The target is a DUF2442 domain-containing protein from Geobacteraceae, possibly a single domain of a longer chain. The site combines helices and loops from near both ends of its sequence.

Target sequence: MLSLIKRYMPPIESYQVLQYEHEGLLHRIKLRVVFIDGSILHVKEYRFSDDTRKYAYNWTTSDGTLKIRWDNAEHWGEIPTHPHHKHIGSESTPSPSTETSFAEVLLYIVANFSVQKKEGFQI

The binder is a nanobody, numbered sequentially along its chain rather than by an antibody scheme.

Starting sequence: DVQLQASGGGSVQAGGSLRLSCVASQNIVDKYVMGWYRQVPGSQRERVALIHGDVTLYAGSVEGRFTISRDNAKNSIYLQMNNLKPEDSAVYYCRAVFYGSYWGQGTQVTVSS

This is the structural model for those sequences.
């Protein structure tokens, strides 16, 4: 996770590890990732003793308006990518999601940036 | 500056295949996030496929049918498009993301039923 974040600085501006727990086979990770446009990705990732994974990736504007939420909650059985889905712009209308991991979600977000600059460049 | 040249578009019947190519002017395809986008008249450009390192992403509508690939020696990316459908008809663009979002010129893909 952290090595991938560092590779994308920019457009990642900063990150914070909010929770990191190991309890036998149970793993819990919470991250907060801030992008150069002020948008924020909140990362929750849980791995259980049966090797099942639950995740939520919540991408918002700086003021908390939803951009995209990715999760694998099992509420949407009719979606072709079930249980994987995303909510674009609102929580009420999920779409199929092929992004099912932190690496894929981060690639998705980074590709939405068109900023030419590295730190210190101006055009 | 990065320049991208896309080619390989054309006309094909539904169920057919095409391979798009995009050649970059510098040794960049292993460094940048690279991708294919498409646009029909009156719509916004739609993300089709992305590649960076060993990670690839596809739009749900093309998953299992399209494959993005990279050849670092030729400084190129490709889009293999199989089982083409009329709704895949669009102008396809290649893109290098990160250092100034560089776009290639479009190549037209037309799929007839």
């Amino acid at each position: 996770m952290l090595s991938l974040i560092k590779r994308y600085m920019p457009p990642i501006e900063s990150y914070q590890v909010l929770q990191y727990e190991h309890e036998g086979l149970l793993h819990r990770i919470k991250l907060r990732v801030v992008f150069i446009d002020g948008s924020i990705l909140h990362v929750k990732e849980y791995r259980f003793s049966d090797d099942t994974r639950k995740y939520a990736y919540n991408w918002t504007t700086s003021d908390g308006t939803l951009k995209i939420r990715w999760d694998n909650a099992e509420h949407w059985g009719e979606i072709p990518t079930h249980p994987h889905h995303k909510h674009i712009g609102s929580e009420s209308t999920p779409s199929p999601s092929t992004e099912t991991s932190f690496a894929e979600v981060l690639l998705y977000i980074v590709a939405n940036f068109s900023v030419q600059k590295k730190e210190g460049f101006q055009i | 500056d990065v320049q991208l040249q896309a080619s390989g578009g054309g006309s094909v019947q539904a169920g057919g295949s095409l391979r798009l190519s995009c050649v970059a002017s510098q040794n960049i395809v292993d460094k940048y996030v690279m991708g294919w986008y498409r646009q029909v008249p009156g719509s916004q450009r739609e993300r089709v496929a992305l590649i960076h390192g060993d990670v690839t992403l596809y739009a749900g509508s093309v998953e299992g049918r399209f494959t993005i690939s990279r050849d670092n020696a030729k400084n190129s990316i490709y889009l293999q498009m199989n089982n083409l459908k009329p709704e895949d008809s669009a102008v396809y663009y290649c893109r290098a993301v990160f250092y100034g979002s560089y776009w290639g010129q479009g190549t037209q893909v037309t799929v007839s039923s």

All structures and binding outcomes here are computed, not measured. Each mutant is built on, and compared with, the best design so far, called the baseline.

The predicted effect of Phe98Tyr is to improve binding. The starting design has no reliable docked position, whereas the mutant settles with Tyr98, in CDR3, just grazing target Val115. So light a contact hardly explains the gain. This mutant becomes the baseline.

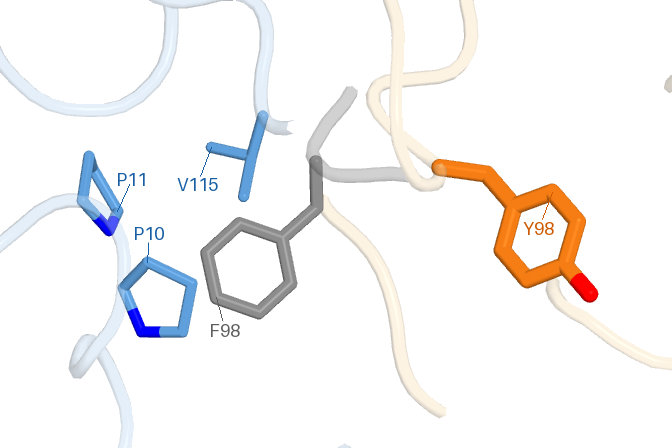
Phe98Tyr with target Pro10, Pro11 and Val115; in all close-ups the old side chain is gray, the new one orange and target residues blue. These views use one predicted model apiece and draw its polar contacts as dashes; the text goes by what most predictions agree on, which may be fewer bonds.

The Leu57Trp/Tyr99Phe form is predicted to grip far less tightly. In the baseline, Leu57 of CDR2 rests against target Glu99, Glu104 and Tyr108, while Tyr99 of CDR3 brushes target Val115 and Lys117. The mutant has no dependable pose, and the effects of the added bulk and the missing hydroxyl cannot be separated.

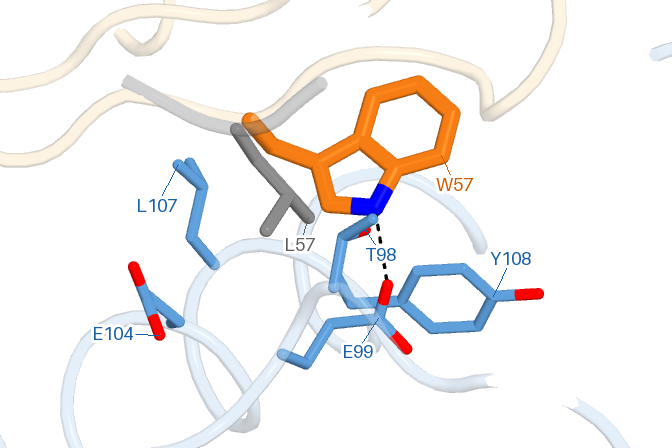
Leu57Trp with target Thr98, Glu99, Glu104, Leu107 and Tyr108.

With Tyr32Ile in place, modelled binding is worse. Neither side chain at this CDR1 position holds a steady contact, so the effect may be indirect. Elsewhere, binder Arg47 trades its packing against target Tyr108 for a hydrogen bond to target Asn112.

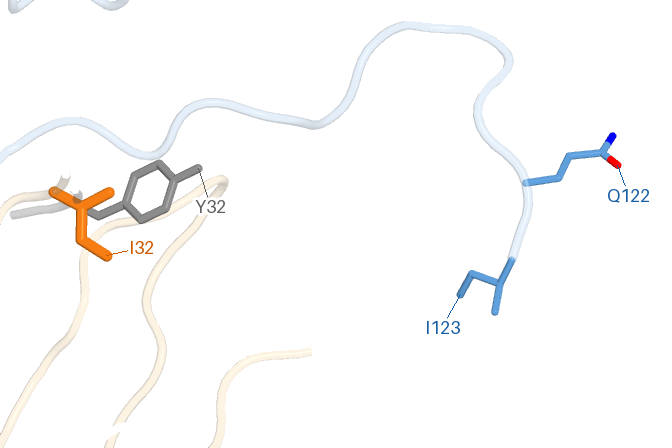
Tyr32Ile with target Gln122 and Ile123.

Leu50Gly/Gly53Leu greatly weakens predicted binding. Both positions lie in CDR2, where Leu50 packs against target Leu107 and Ala111 and Gly53 skims target Arg7. No convincing complex remains. Removing a hydrophobic contact or crowding the loop could each be responsible.

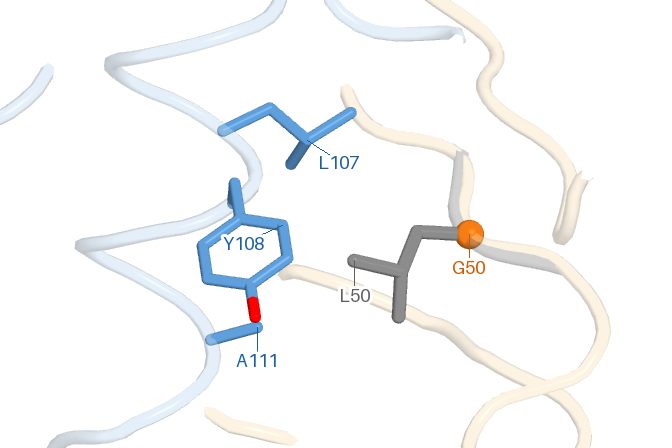
Leu50Gly, laid onto the earlier design's pose, with target Leu107, Tyr108 and Ala111.

What Tyr98Trp does to computed binding is improve it. The faint contact with target Val115 disappears and the larger ring finds no steady partner, so the contacts leave the gain unexplained. Trp98 is carried into the new baseline.

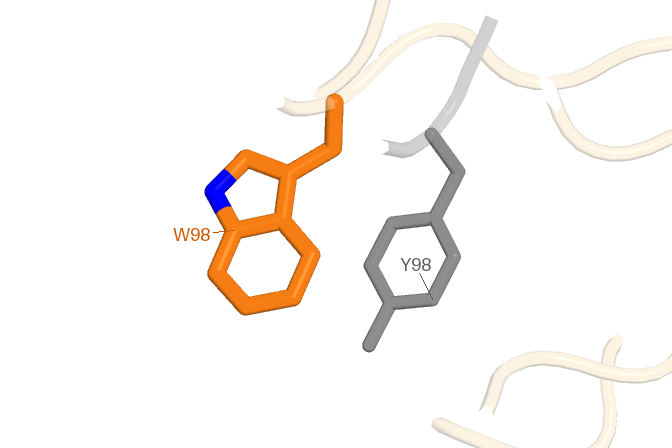
Tyr98Trp, with no target residue close enough to be drawn.

The Arg95Met form is expected to hold the target less tightly. Arg95, in CDR3, hydrogen-bonds to the backbone of target Ala111 and lies against target Val115. Methionine keeps neither contact, and the binder shifts. Its side chain is long but cannot donate a hydrogen bond, which probably accounts for the loss.

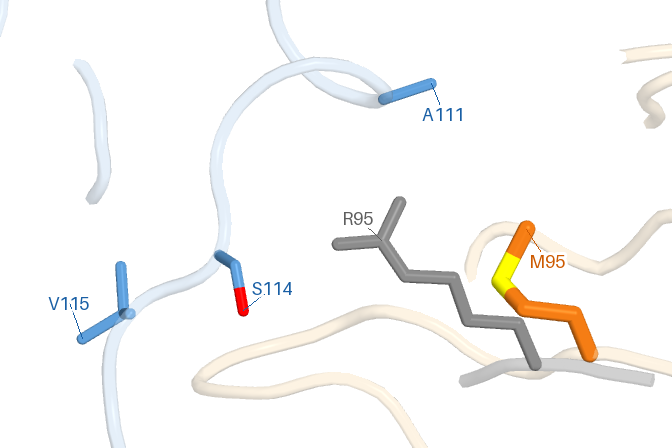
Arg95Met with target Ala111, Ser114 and Val115.

With Leu57Phe, predicted binding is far worse. In this baseline Leu57 nestles among target Glu99, Glu104, Leu107 and Tyr108, but the mutant cannot be placed with confidence. Phenylalanine is also hydrophobic, so the shape of the side chain appears to matter.

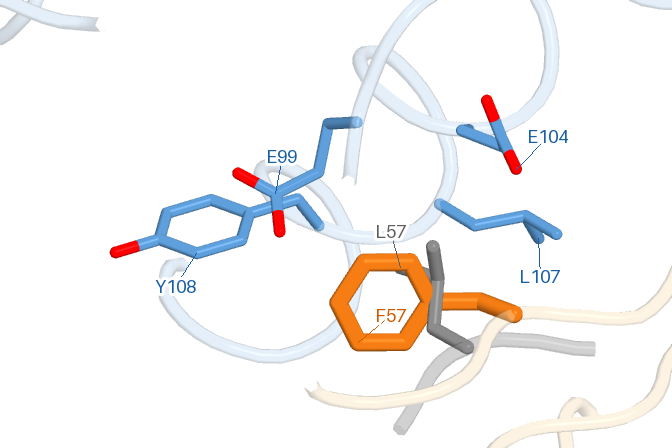
Leu57Phe with target Glu99, Glu104, Leu107 and Tyr108.

His52Ile/Val97Thr sharply weakens modelled binding. His52, in CDR2, packs against target Arg7 and Tyr8 and hydrogen-bonds to the latter, while Val97, in CDR3, touches target Ser114. The mutant has no reliable pose. Isoleucine cannot make that hydrogen bond, although the more polar Thr97 may also contribute.

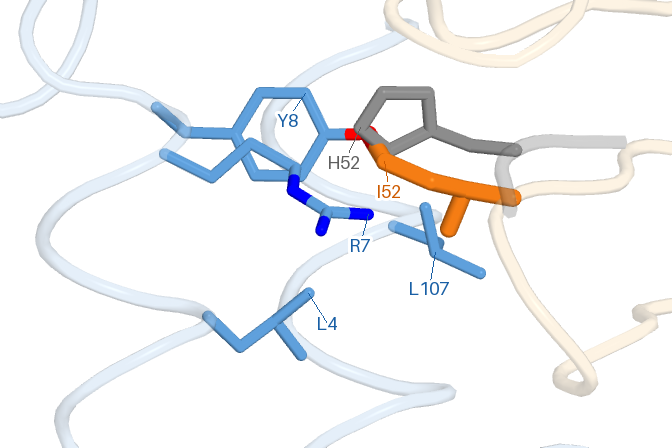
His52Ile with target Leu4, Arg7, Tyr8 and Leu107.

The predicted effect of His52Val is a large drop in binding. Here a change at position 52 is enough by itself to leave the docking uncertain. Valine offers neither a flat ring to lay against target Arg7 and Tyr8 nor a polar atom to bond with the tyrosine, and either could matter.

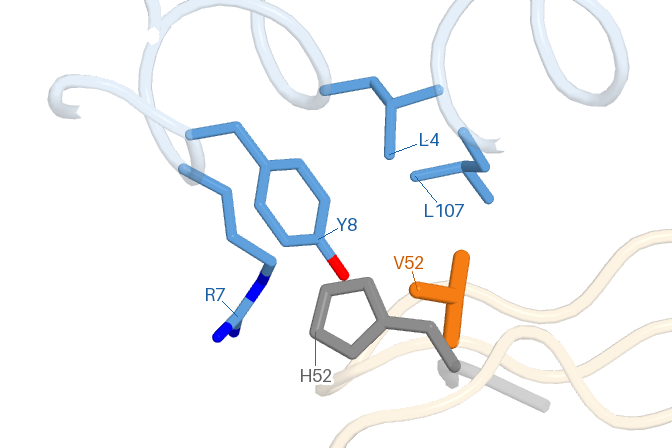
His52Val with target Leu4, Arg7, Tyr8 and Leu107.

The Leu50Trp form grips far less tightly in the model. Leucine fits against Leu107 and Ala111 on the target helix, whereas tryptophan yields no settled complex. The space there is probably too shallow for a double ring.

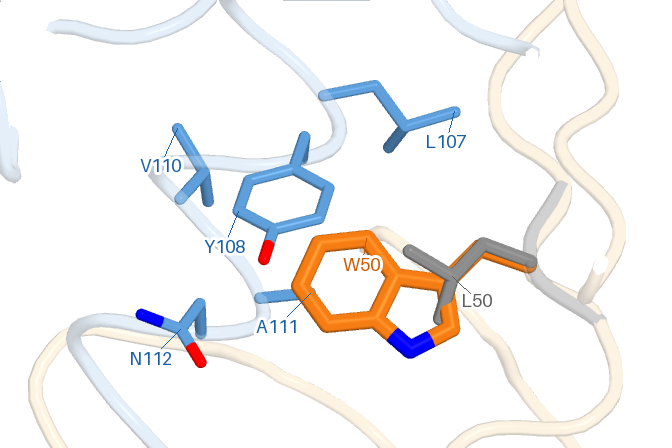
Leu50Trp, laid onto the earlier design's pose, with target Leu107, Tyr108, Val110, Ala111 and Asn112.

With Leu57His in place, binding is expected to be far worse. No trustworthy pose replaces the packing of leucine against target Glu99, Glu104, Leu107 and Tyr108. Histidine could in principle bond to a glutamate, but the site seems to prefer a branched, nonpolar group.

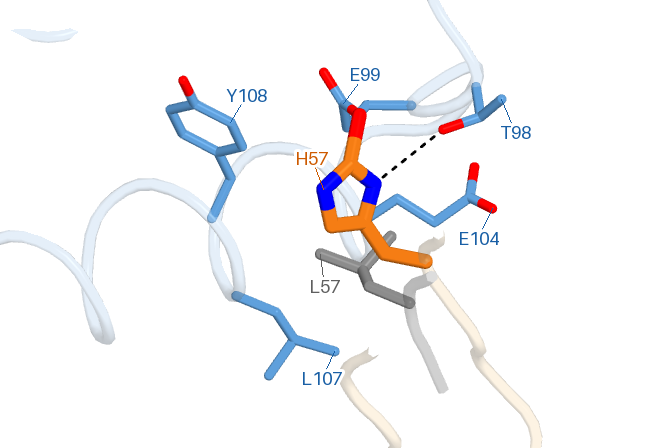
Leu57His with target Thr98, Glu99, Glu104, Leu107 and Tyr108.

His52Tyr greatly weakens computed binding, and the docked position becomes uncertain. Tyrosine retains a ring and a hydrogen-bonding group, but its hydroxyl reaches farther than either histidine nitrogen. Together with the valine result, this suggests that target Arg7 and Tyr8 call for a particular size and bonding geometry.

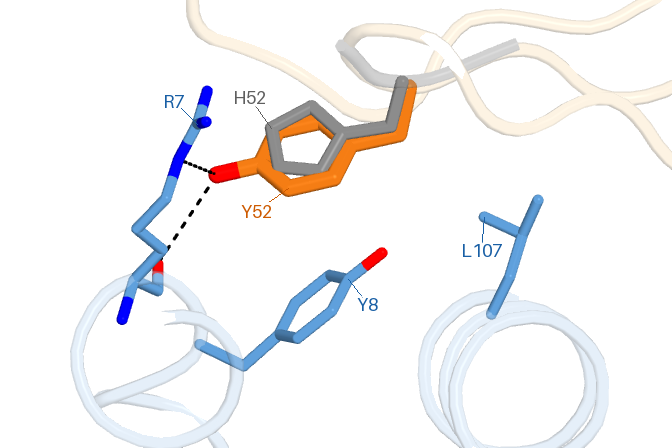
His52Tyr with target Arg7, Tyr8 and Leu107.

What Leu57Asp does to predicted binding is reduce it steeply. The mutant has no dependable pose. Aspartate is branched like leucine, but it would bring a negative charge beside target Glu99 and Glu104 and offer little nonpolar surface to target Leu107 and Tyr108.

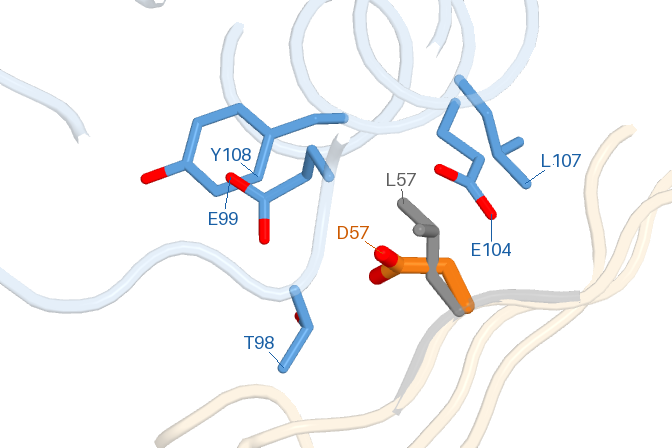
Leu57Asp, laid onto the earlier design's pose, with target Thr98, Glu99, Glu104, Leu107 and Tyr108.

The Gly100Val form is predicted to grip about as tightly as the baseline. This CDR3 position exchanges a glancing contact with target Ser114 for one with target Val115. It seems to lie at the rim of the interface, with room for a small side chain. The baseline keeps glycine.

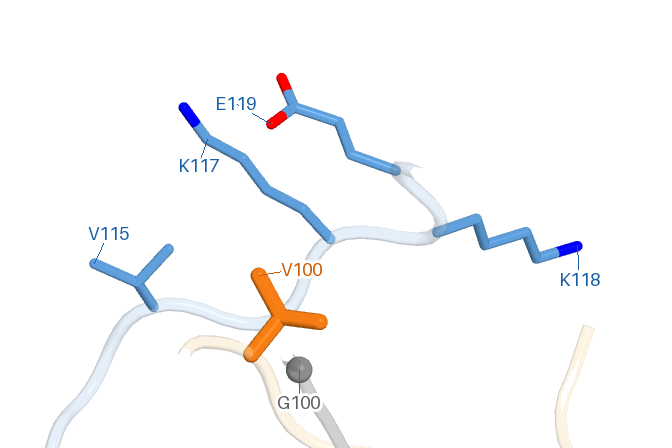
Gly100Val with target Val115, Lys117, Lys118 and Glu119.

With Val33Trp/Tyr99Arg, modelled binding is far worse. In the baseline, Val33 of CDR1 meets target Leu107 and Tyr99 lies against target Pro10. The mutant finds no convincing position. Tryptophan may crowd the helix, and arginine gives up an aromatic face well suited to proline, but neither mutation is tested alone.

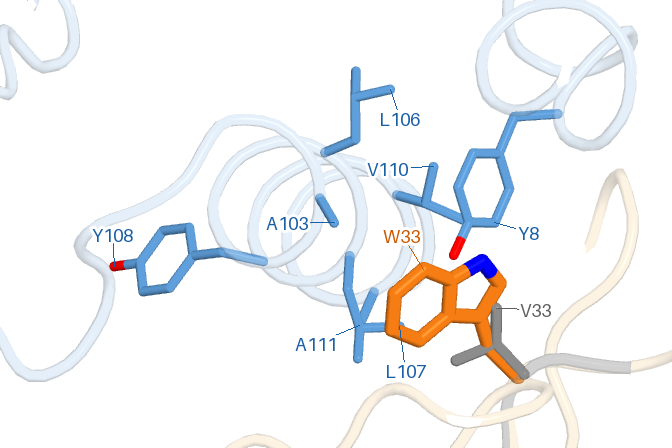
Val33Trp, laid onto the earlier design's pose, with target Tyr8, Ala103, Leu106, Leu107, Tyr108, Val110 and Ala111.

Leu57Pro severely weakens predicted binding and leaves no reliable complex. Proline probably cannot cover target Glu99, Glu104, Leu107 and Tyr108 as leucine does, and it may distort the binder's backbone. As with the aromatic and acidic replacements, the common problem seems to be the loss of leucine's close fit.

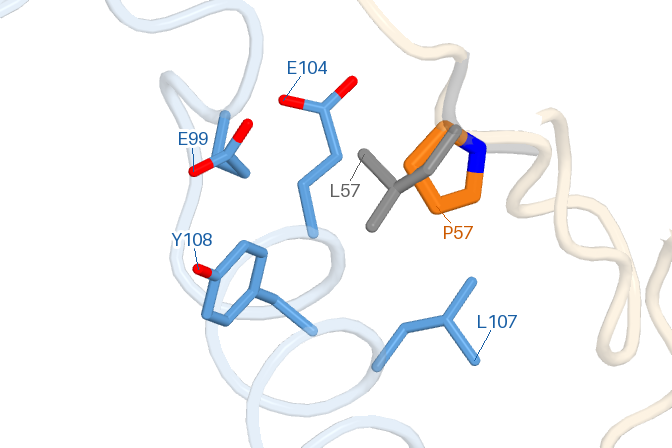
Leu57Pro, laid onto the earlier design's pose, with target Glu99, Glu104, Leu107 and Tyr108.

The predicted effect of Leu50Val/Val55Thr is a large improvement in binding. Both CDR2 positions keep their partners: target Leu107 and Ala111 for Val50, and target Ala103, Glu104 and Leu107 for Thr55. The binder shifts, however. Its Val33 gains packing against target Tyr8 and Val110, and its framework Tyr37 gains a hydrogen bond to the backbone of target Ala111, while the backbone of binder Tyr58 loses one to target Thr98.

The shorter Val50 may let the helix seat more closely, and the hydroxyl of Thr55 may suit the surroundings of target Glu104, but the credit belongs to the pair. Both mutations are kept.

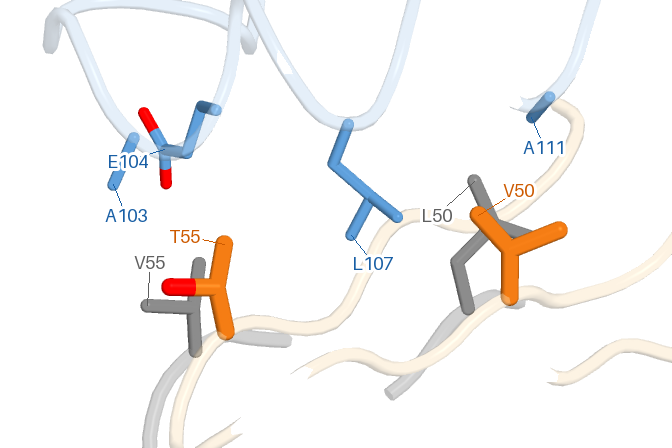
Leu50Val/Val55Thr with target Ala103, Glu104, Leu107 and Ala111.

This mutant, Leu50Val/Val55Thr/Phe98Trp relative to the start, is the best design overall. It is predicted to bind far better than the starting nanobody, with moderate confidence in the interface.

Final sequence: DVQLQASGGGSVQAGGSLRLSCVASQNIVDKYVMGWYRQVPGSQRERVAVIHGDTTLYAGSVEGRFTISRDNAKNSIYLQMNNLKPEDSAVYYCRAVWYGSYWGQGTQVTVSS

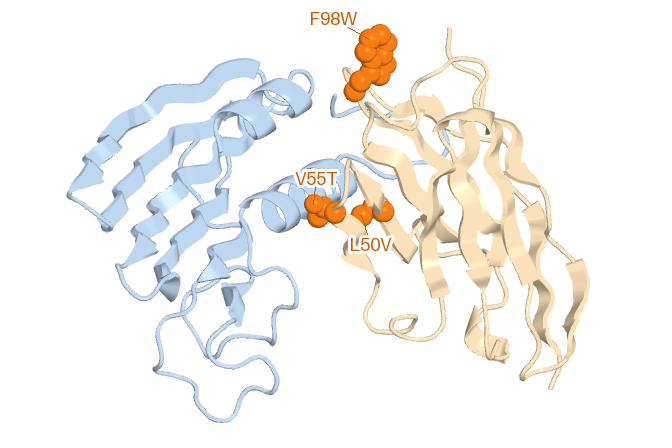
The final complex, with the target pale blue, the binder pale orange and side chains that differ from the start as orange spheres.

The predictions favor a binder that covers the target helix around Leu107 with compact, mostly aliphatic side chains: Val33, Val50, Thr55 and Leu57, with Val97 against target Val110. Two polar positions complete this core. Binder His52 packs and hydrogen-bonds at target Tyr8, and binder Arg95 bonds to the backbone of target Ala111, Phe113 and Ser114. At the edges, the binder's aromatic Trp98 and Tyr99 now both rest on target Pro10, while its framework residues Tyr37, Arg45 and Trp103 gather around target Val115.

In the binder, the predictions argue against a bulky ring at position 50, against rings, negative charge or proline at 57, and against replacing His52, Arg95 or Tyr32. They favor a close fit to the helix, with hydrogen-bond donors kept within reach of the target backbone at its end.